Designing a nanobody against a bacterial DUF433 domain-containing protein

The surface covered by the nanobody had two parts: an extended strand at the target's N terminus, and a largely hydrophobic helical face near its C terminus. In the starting design, the binder's third complementarity-determining region (CDR3) lay along the strand, while CDR1, CDR2 and the nearby framework faced the helix.

Target sequence: MTSIVRIVHSDPDILGGTPVFVGTRVPIRTLLDYLETGDSLNVFLEHFPSVSREQAIAVTVISL

Starting nanobody: EVQLVESGGGLVQAGGSLRLSCAASGFPVSEVIGYWYRQAPGKEREWVAAIGIRGRTLYADSVKGRFTISRDNSKNTVYLQMNSLKPEDTAVYYCNVGILLSGGELLEYWGQGTQVTVSS

Predicted structure:
């Protein structure tokens, strides 16, 4: 079974084209900042509930 | 043709170990994100572990320290080593891979699942 999952999107009308999680105005940089300061993935998801766990996991393992 | 074939499930007593395999064909596992998910009867599917293209791993809190995700590029296989198993780990375990496409999308493939049953 195959599917396409949308993770990250850049749109000039959303924060000037800043890469965000699809379906949100949350920059992917925000997740990276949380992880750099030692906060857990779960803390990030609690603070930004519009971001799905699948999106956050994908960005984390792609970026790090 | 792209295929994922899971194996290694079975019945094991609490405290035991199992190693799940996810053998891929049609693409190299070195170029994908690997995932393991599980679903117990009557529950929502739950993420267990992920391994990135560069080998970075991430685990759900419920399995951290007991489970290890890994990849063997020569056998084109993603593994889940499960130690110190508990009855709560009983579930169907699914292998999932994501191929990163341009434009911030993942093309995902799912395996059929392998049953893990942990008896007390």
């Amino acid at each position: 079974m195959t599917s396409i999952v949308r993770i990250v999107h850049s749109d000039p009308d959303i924060l000037g084209g800043t890469p965000v999680f699809v379906g949100t105005r949350v920059p992917i940089r925000t997740l990276l900042d949380y992880l750099e300061t030692g906060d857990s993935l779960n803390v990030f998801l609690e603070h930004f509930p519009s971001v799905s766990r699948e999106q956050a996991i994908a960005v984390t393992v792609i970026s790090l | 043709e792209v295929q994922l074939v899971e194996s290694g499930g079975g019945l094991v007593q609490a405290g035991g170990s199992l190693r799940l395999s996810c053998a891929a064909s049609g693409f190299p596992v070195s170029e994908v994100i690997g995932y393991w998910y599980r679903q117990a009867p009557g529950k929502e599917r739950e993420w267990v572990a992920a391994i990135g293209i560069r080998g970075r791993t991430l685990y759900a809190d419920s399995v951290k320290g007991r489970f290890t995700i890994s990849r063997d590029n020569s056998k084109n296989t993603v593994y889940l080593q499960m130690n110190s198993l508990k009855p709560e780990d009983t579930a169907v375990y699914y292998c999932n891979v994501g191929i990163l496409l341009s434009g911030g999308e993942l093309l995902e493939y799912w395996g059929q699942g392998t049953q893990v049953t942990v008896s007390s």

Residues are numbered sequentially along each chain, not by an antibody numbering scheme. All structures and outcomes here were predicted by a model, and none was measured. Each variant was made from, and compared with, the best design up to that point, called the parent sequence. Substitutions always refer to the binder.

In silico, L106Y lowered affinity for the target. Leu106 of CDR3 had made a main-chain hydrogen bond with target Val5 and rested its side chain against target Ile7. The variant could not be placed reliably on the target, perhaps because a rigid aromatic ring fitted poorly beside the paired strands. Leucine was retained.

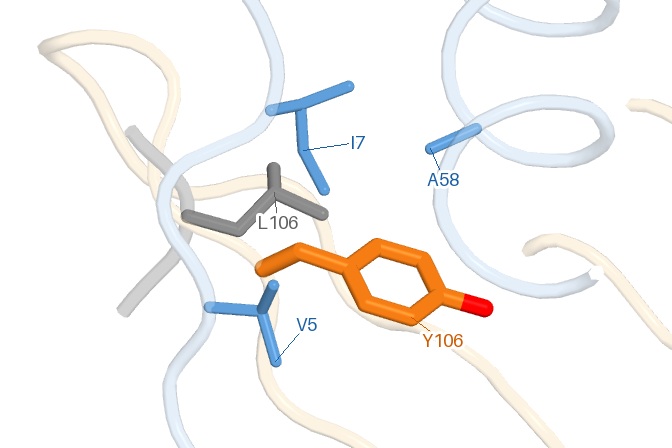
L106Y beside target Val5, Ile7 and Ala58, with the old side chain in gray, the new one in orange and target residues in blue. Dashes in these pictures mark polar contacts in a single prediction; some don't hold up in repeat predictions, and the text doesn't count them.

The predicted outcome of L107K for engagement of the target was a loss. Leu107, the next residue in CDR3, had only grazed target Ser3 and Ile4, yet with lysine the model found no dependable binding arrangement. Such light contacts did not explain the result, and the parent sequence stood.

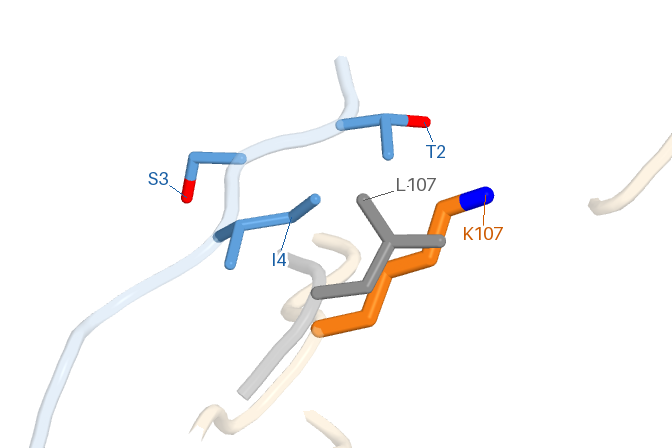
L107K with target Thr2, Ser3 and Ile4.

Our model estimated that L58Y, L100Y and E105Y together diminished binding. Leu58 in CDR2 had lain against target Ile57 and Thr60. In CDR3, Leu100 had met target Ile62, and Glu105 had met target Ile4 and Arg6. With the tyrosines in place, the structure of the complex became uncertain. Crowding was a plausible cause, but no single substitution could be blamed, and none was kept.

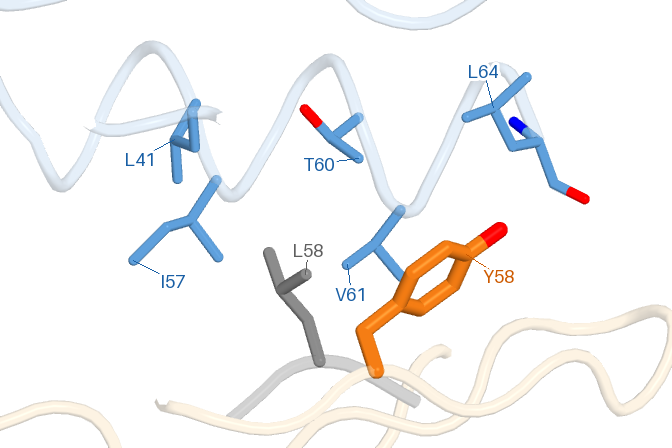
L58Y with target Leu41, Ile57, Thr60, Val61 and Leu64.

Taken on its own, E108S appeared to favor binding in the model. Glu108 of CDR3 had formed a main-chain hydrogen bond with target Ser3 and leaned on target Val5. Serine preserved the bond and gave up the side-chain contact. The gain may have come from removing a negative charge from the edge of a hydrophobic surface. This variant became the parent sequence.

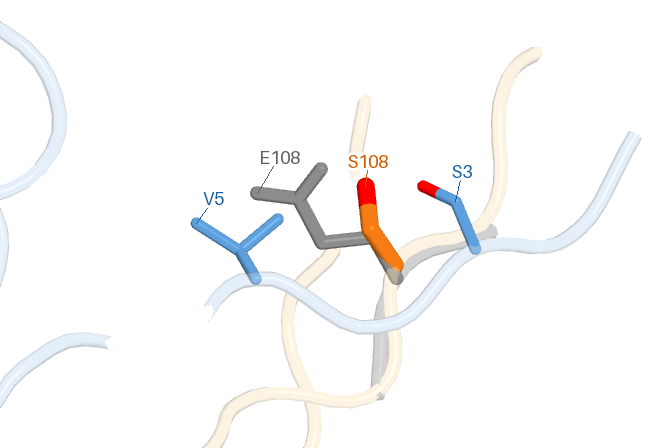
E108S with target Ser3 and Val5.

In silico, I33R sharply lowered affinity. Ile33 of CDR1 had nestled against target Val61 and Ile62, and the arginine variant had no well-defined position on the target. Burying a charge among aliphatic side chains costs hydration without supplying a partner, which probably accounted for the loss. Isoleucine stayed.

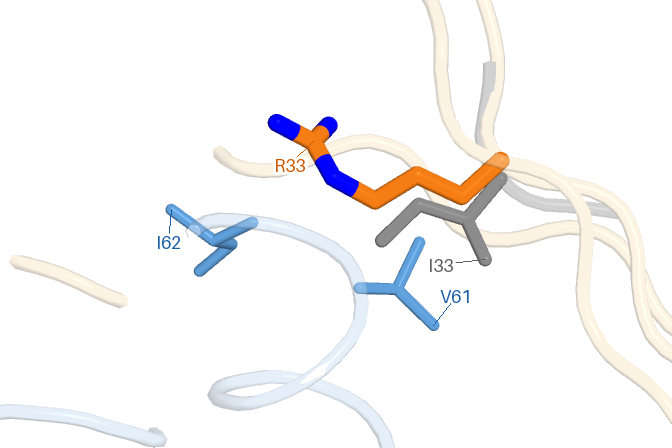
I33R with target Val61 and Ile62.

The computed outcome of combining G104V, E105H and L106A in CDR3 was a loss. Gly104 had made main-chain hydrogen bonds with target Ile7 and Val8. Valine kept the bond to Ile7 but met Val8 only through packing. His105 still touched target Arg6 but no longer Ile4, and Ala106 kept its bond to target Val5 but could not reach Ile7. Elsewhere, binder Ile33 gained contact with target Ala58, and framework Asp61 lost its hydrogen bond to target Asn42. The strand seemed less securely held, and the set was discarded.

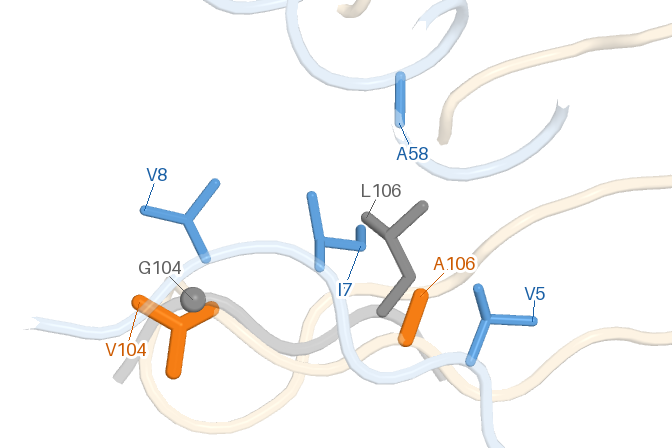
G104V and L106A with target Val5, Ile7, Val8 and Ala58.

Our model estimated that G52D diminished binding. Gly52 of CDR2 had just brushed target Val61, and the aspartate variant could not be docked with any certainty. A glycine with little contact can still matter by leaving room, and here a carboxylate would probably have been pushed toward a nonpolar surface. Glycine was retained.

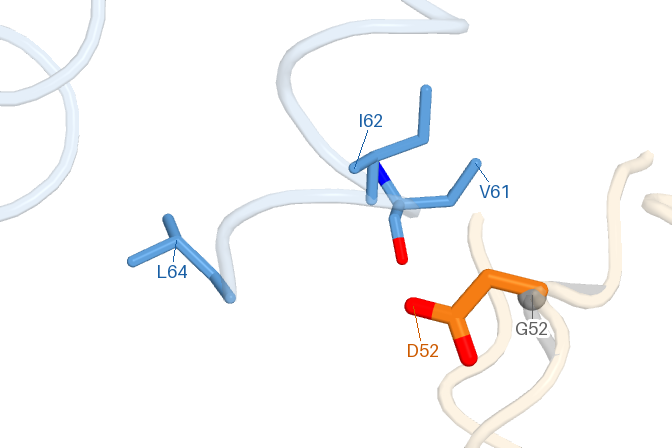
G52D, laid onto the parent's pose, with target Val61, Ile62 and Leu64.

Considered alone, R56T appeared to favor binding strongly in the model. In the parent sequence, Arg56 of CDR2 had touched target Leu64 and hydrogen-bonded to its main chain. Threonine did both and also met target Val61. Its short, branched side chain offers a hydroxyl and a methyl group, which likely suited a site where exposed backbone adjoined hydrophobic side chains. The substitution was carried forward.

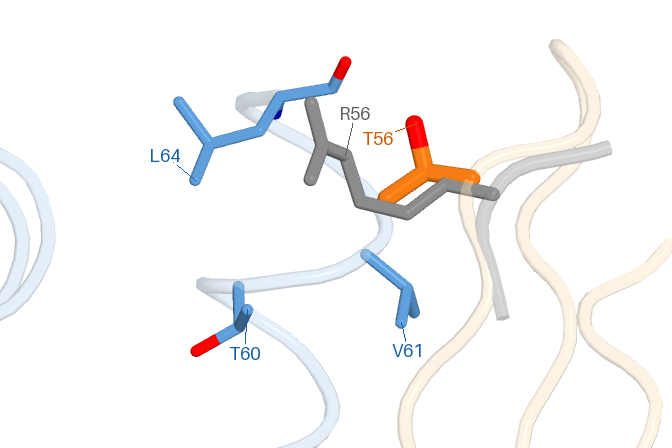
R56T with target Thr60, Val61 and Leu64.

In silico, Y109L left affinity essentially unaltered. At this CDR3 position, leucine lay against target Thr2 just as tyrosine had, suggesting that the ring was dispensable. Framework Trp47 gained contact with target Arg53, while binder Thr56 lost target Val61 and binder Leu107 lost target Thr2. The parent sequence was unchanged.

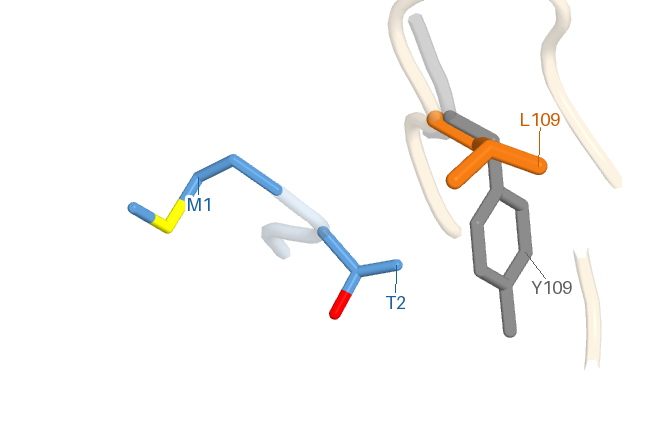
Y109L with target Met1 and Thr2.

The predicted outcome of L58A with G104A was a large loss. Where Leu58 had covered target Ile57 and Thr60, alanine only skimmed Thr60 and Val61. Ala104 preserved glycine's main-chain bonds to target Ile7 and Val8. The contacts therefore pointed to lost packing against the helix, although neither substitution was tested alone. Both were dropped.

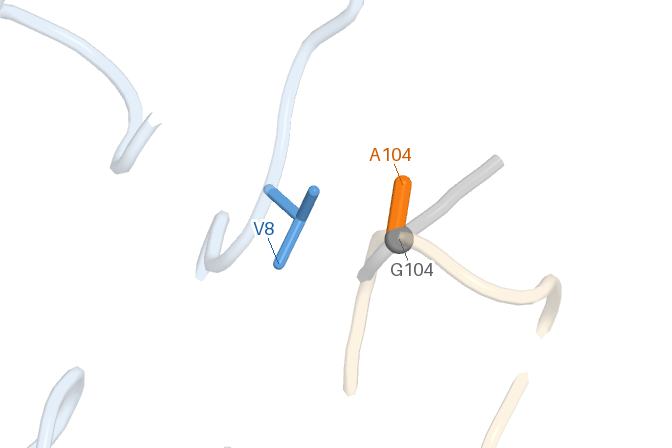
G104A with target Val8.

Our model estimated that L107H diminished binding. Leu107 had rested on target Thr2 in this parent, whereas histidine turned to target Ile4. Binder Leu100 gained contact with target Ile62, but binder Gly104 lost its main-chain bond to target Val8, and binder Glu105 lost contact with target Arg6. In this background the substitution seemed to loosen one end of the paired strand, and it was not adopted.

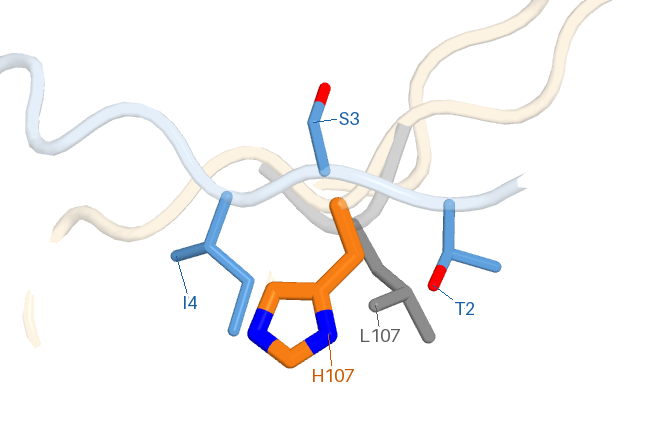
L107H with target Thr2, Ser3 and Ile4.

Taken together, I53P and Y109L appeared to favor binding in the model. Ile53 of CDR2 had made no consistent contact, and proline only just reached target Val61. Leu109 again took over tyrosine's contact with target Thr2. Because Y109L alone had been neutral in the same parent, the proline probably supplied the gain, perhaps by stiffening CDR2 in a suitable shape. Both substitutions entered the parent sequence.

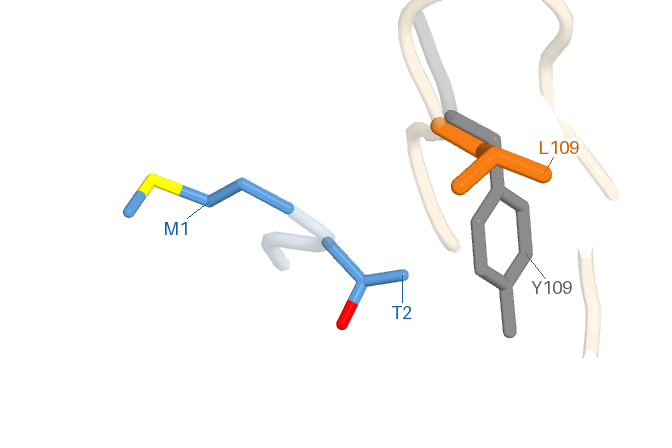
Y109L with target Met1 and Thr2.

In silico, T56R with S108K lowered affinity. Arg56 touched target Val61 and Leu64 but lacked threonine's hydrogen bond to the Leu64 main chain. Lys108 kept serine's bond to target Ser3, reached target Val5 and formed a salt bridge with target Glu54. That nearby acid offered another possible reason why glutamate had been less favorable at this position. The new ion pair evidently did not offset the return of arginine, although the lysine's own effect remained unknown. Neither was kept.

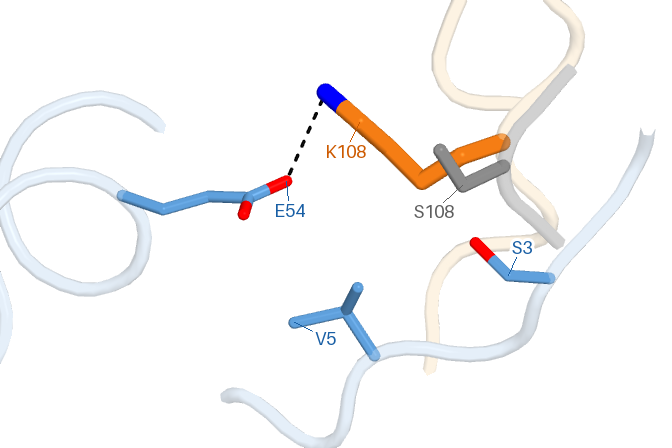
S108K with target Ser3, Val5 and Glu54.

The computed outcome of E31D was no appreciable change. Neither acid at this CDR1 position made lasting contact with the target. The hydrogen bond from framework Asp61 to target Asn42 disappeared without evident cost, and the parent sequence stood.

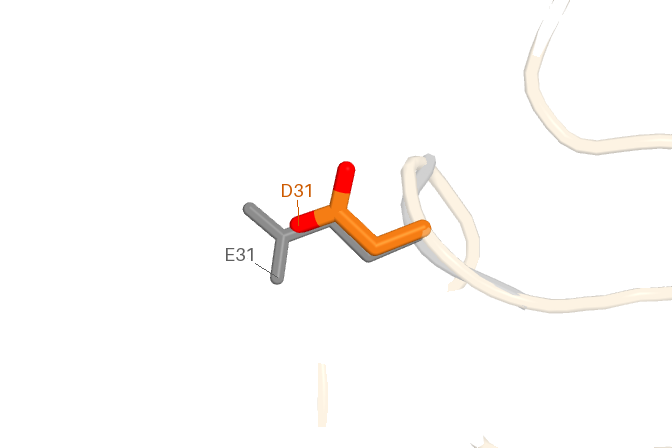
E31D, with no target residue close enough to be drawn.

Our model estimated that V32A made little difference to binding. This CDR1 position also lay clear of the target with either side chain, so trimming it removed nothing from the interface. Valine remained in the parent sequence.

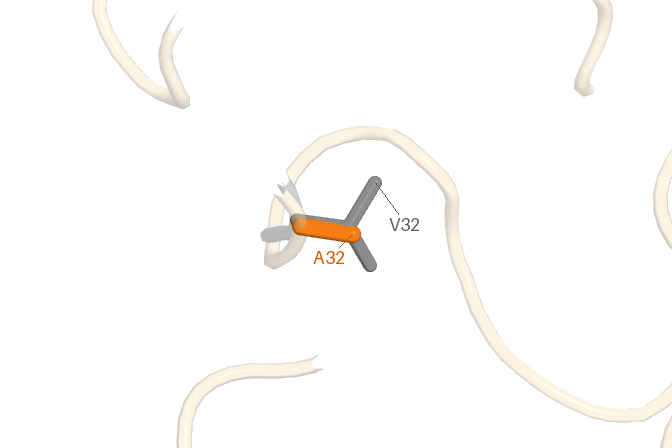
V32A, with no target residue near enough to be shown.

Taken together, V29I, V32A and L107H appeared to favor binding in the model. Neither CDR1 position engaged the target before or after. Leu107 had touched target Thr2 and Ile4, and histidine kept only Ile4. Elsewhere, binder Pro53 gained target Ile62, binder Leu100 gained target Ile7, and binder Ser108 added a hydrogen bond to target Ser3. Binder Glu105 and Leu109 lost target Arg6 and Thr2, respectively. Since L107H had been unfavorable in an earlier parent and V32A neutral alone, the gain may have come from V29I or from the combination settling the loops differently. All three were carried forward.

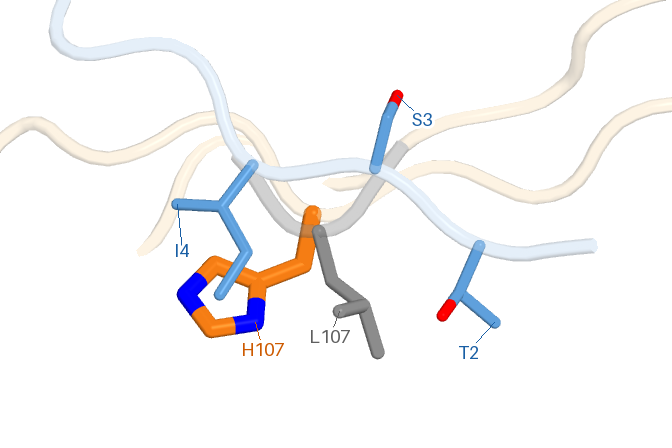
L107H with target Thr2, Ser3 and Ile4.

In silico, L100Y lowered affinity. Leu100 had bridged the two parts of the site by touching target Ile7 and Ile62. Tyrosine met the same residues, but binder Pro53 lost contact with Ile62 and binder Trp110 lost a hydrogen bond to target Ser3. The larger ring may have wedged the partners apart, consistent with the earlier variant that contained it. Leucine stayed.

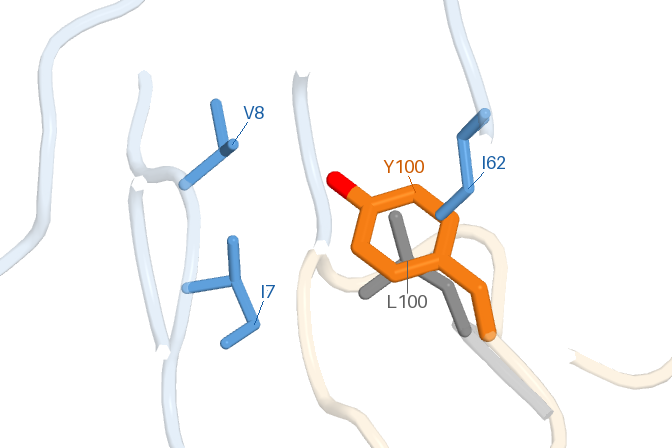
L100Y with target Ile7, Val8 and Ile62.

The predicted outcome of P53I, H107L and L109Y, which restored the starting residues, was a large loss. Ile53 gave up proline's contact with target Ile62. Leu107 and Tyr109 both lay against target Thr2, whereas histidine and leucine had met target Ile4 and Met1. Binder Glu105 regained target Arg6, but binder Leu100 lost both target isoleucines and binder Ser108 lost its added bond to target Ser3. The replaced residues seemed to support the wider interface as a group, and they were retained.

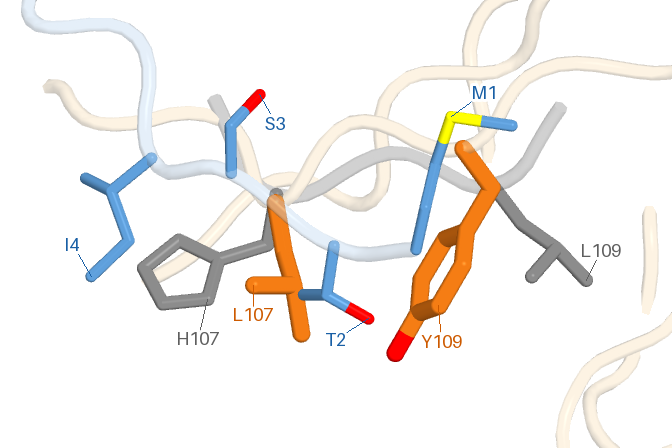
H107L and L109Y with target Met1, Thr2, Ser3 and Ile4.

Our model estimated that A50L, P53T and R54N together greatly diminished binding. In CDR2, Ala50 had lightly touched target Ile57 and Val61, Pro53 had met target Ile62, and Arg54 had hydrogen-bonded to the main chain of target Ile62 and Ser63. No trustworthy complex emerged for the variant. Added bulk, a looser loop and a shorter hydrogen-bond donor could each have contributed, and the set was rejected.

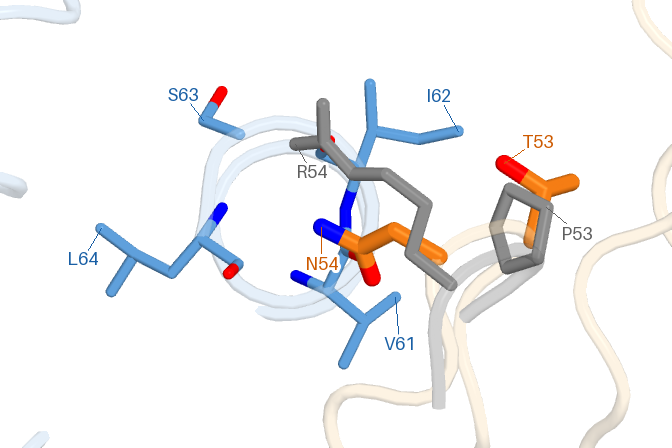
P53T and R54N, laid onto the parent's pose, with target Val61, Ile62, Ser63 and Leu64.

The best design overall carried V29I, V32A, I53P, R56T, L107H, E108S and Y109L. It was predicted to bind far better than the starting nanobody, with a confidently modelled interface.

Final nanobody: EVQLVESGGGLVQAGGSLRLSCAASGFPISEAIGYWYRQAPGKEREWVAAIGPRGTTLYADSVKGRFTISRDNSKNTVYLQMNSLKPEDTAVYYCNVGILLSGGELHSLWGQGTQVTVSS

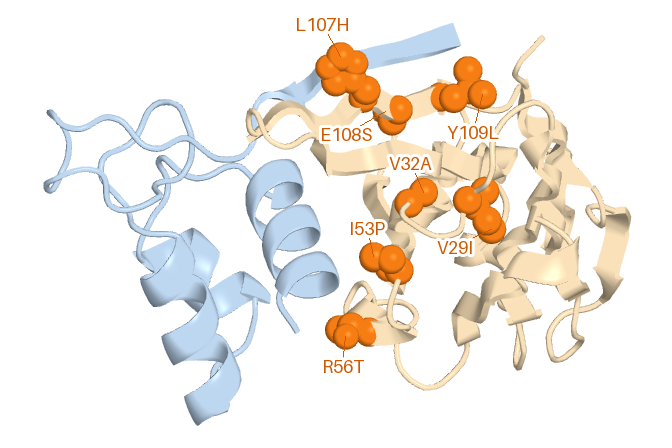
The final complex, with the target in pale blue, the binder in pale orange and the side chains that differ from the start as orange spheres.

The predictions favored a binder that held both parts of the site. Along the target strand, from Met1 to Val8, binder Gly104, Leu106, Ser108 and Trp110 supplied main-chain hydrogen bonds. Small, neutral serine was preferred to glutamate at position 108, and histidine at 107 was favored only in combination with other substitutions. Against the target helix, from Ile57 to Ile62, the favored side chains were hydrophobic: binder Ile33, Leu58 and Leu100, supported by Tyr35 and Trp47. In CDR2, the predictions favored glycine at 52, proline at 53 and threonine at 56, with Thr56 and Arg54 bonding to the target's C-terminal backbone. They disfavored charge at binder positions 33 and 52, lysine at 107, arginine at 56 and tyrosine at 100 or 106, as well as combinations that shortened Leu58 or Leu106 to alanine.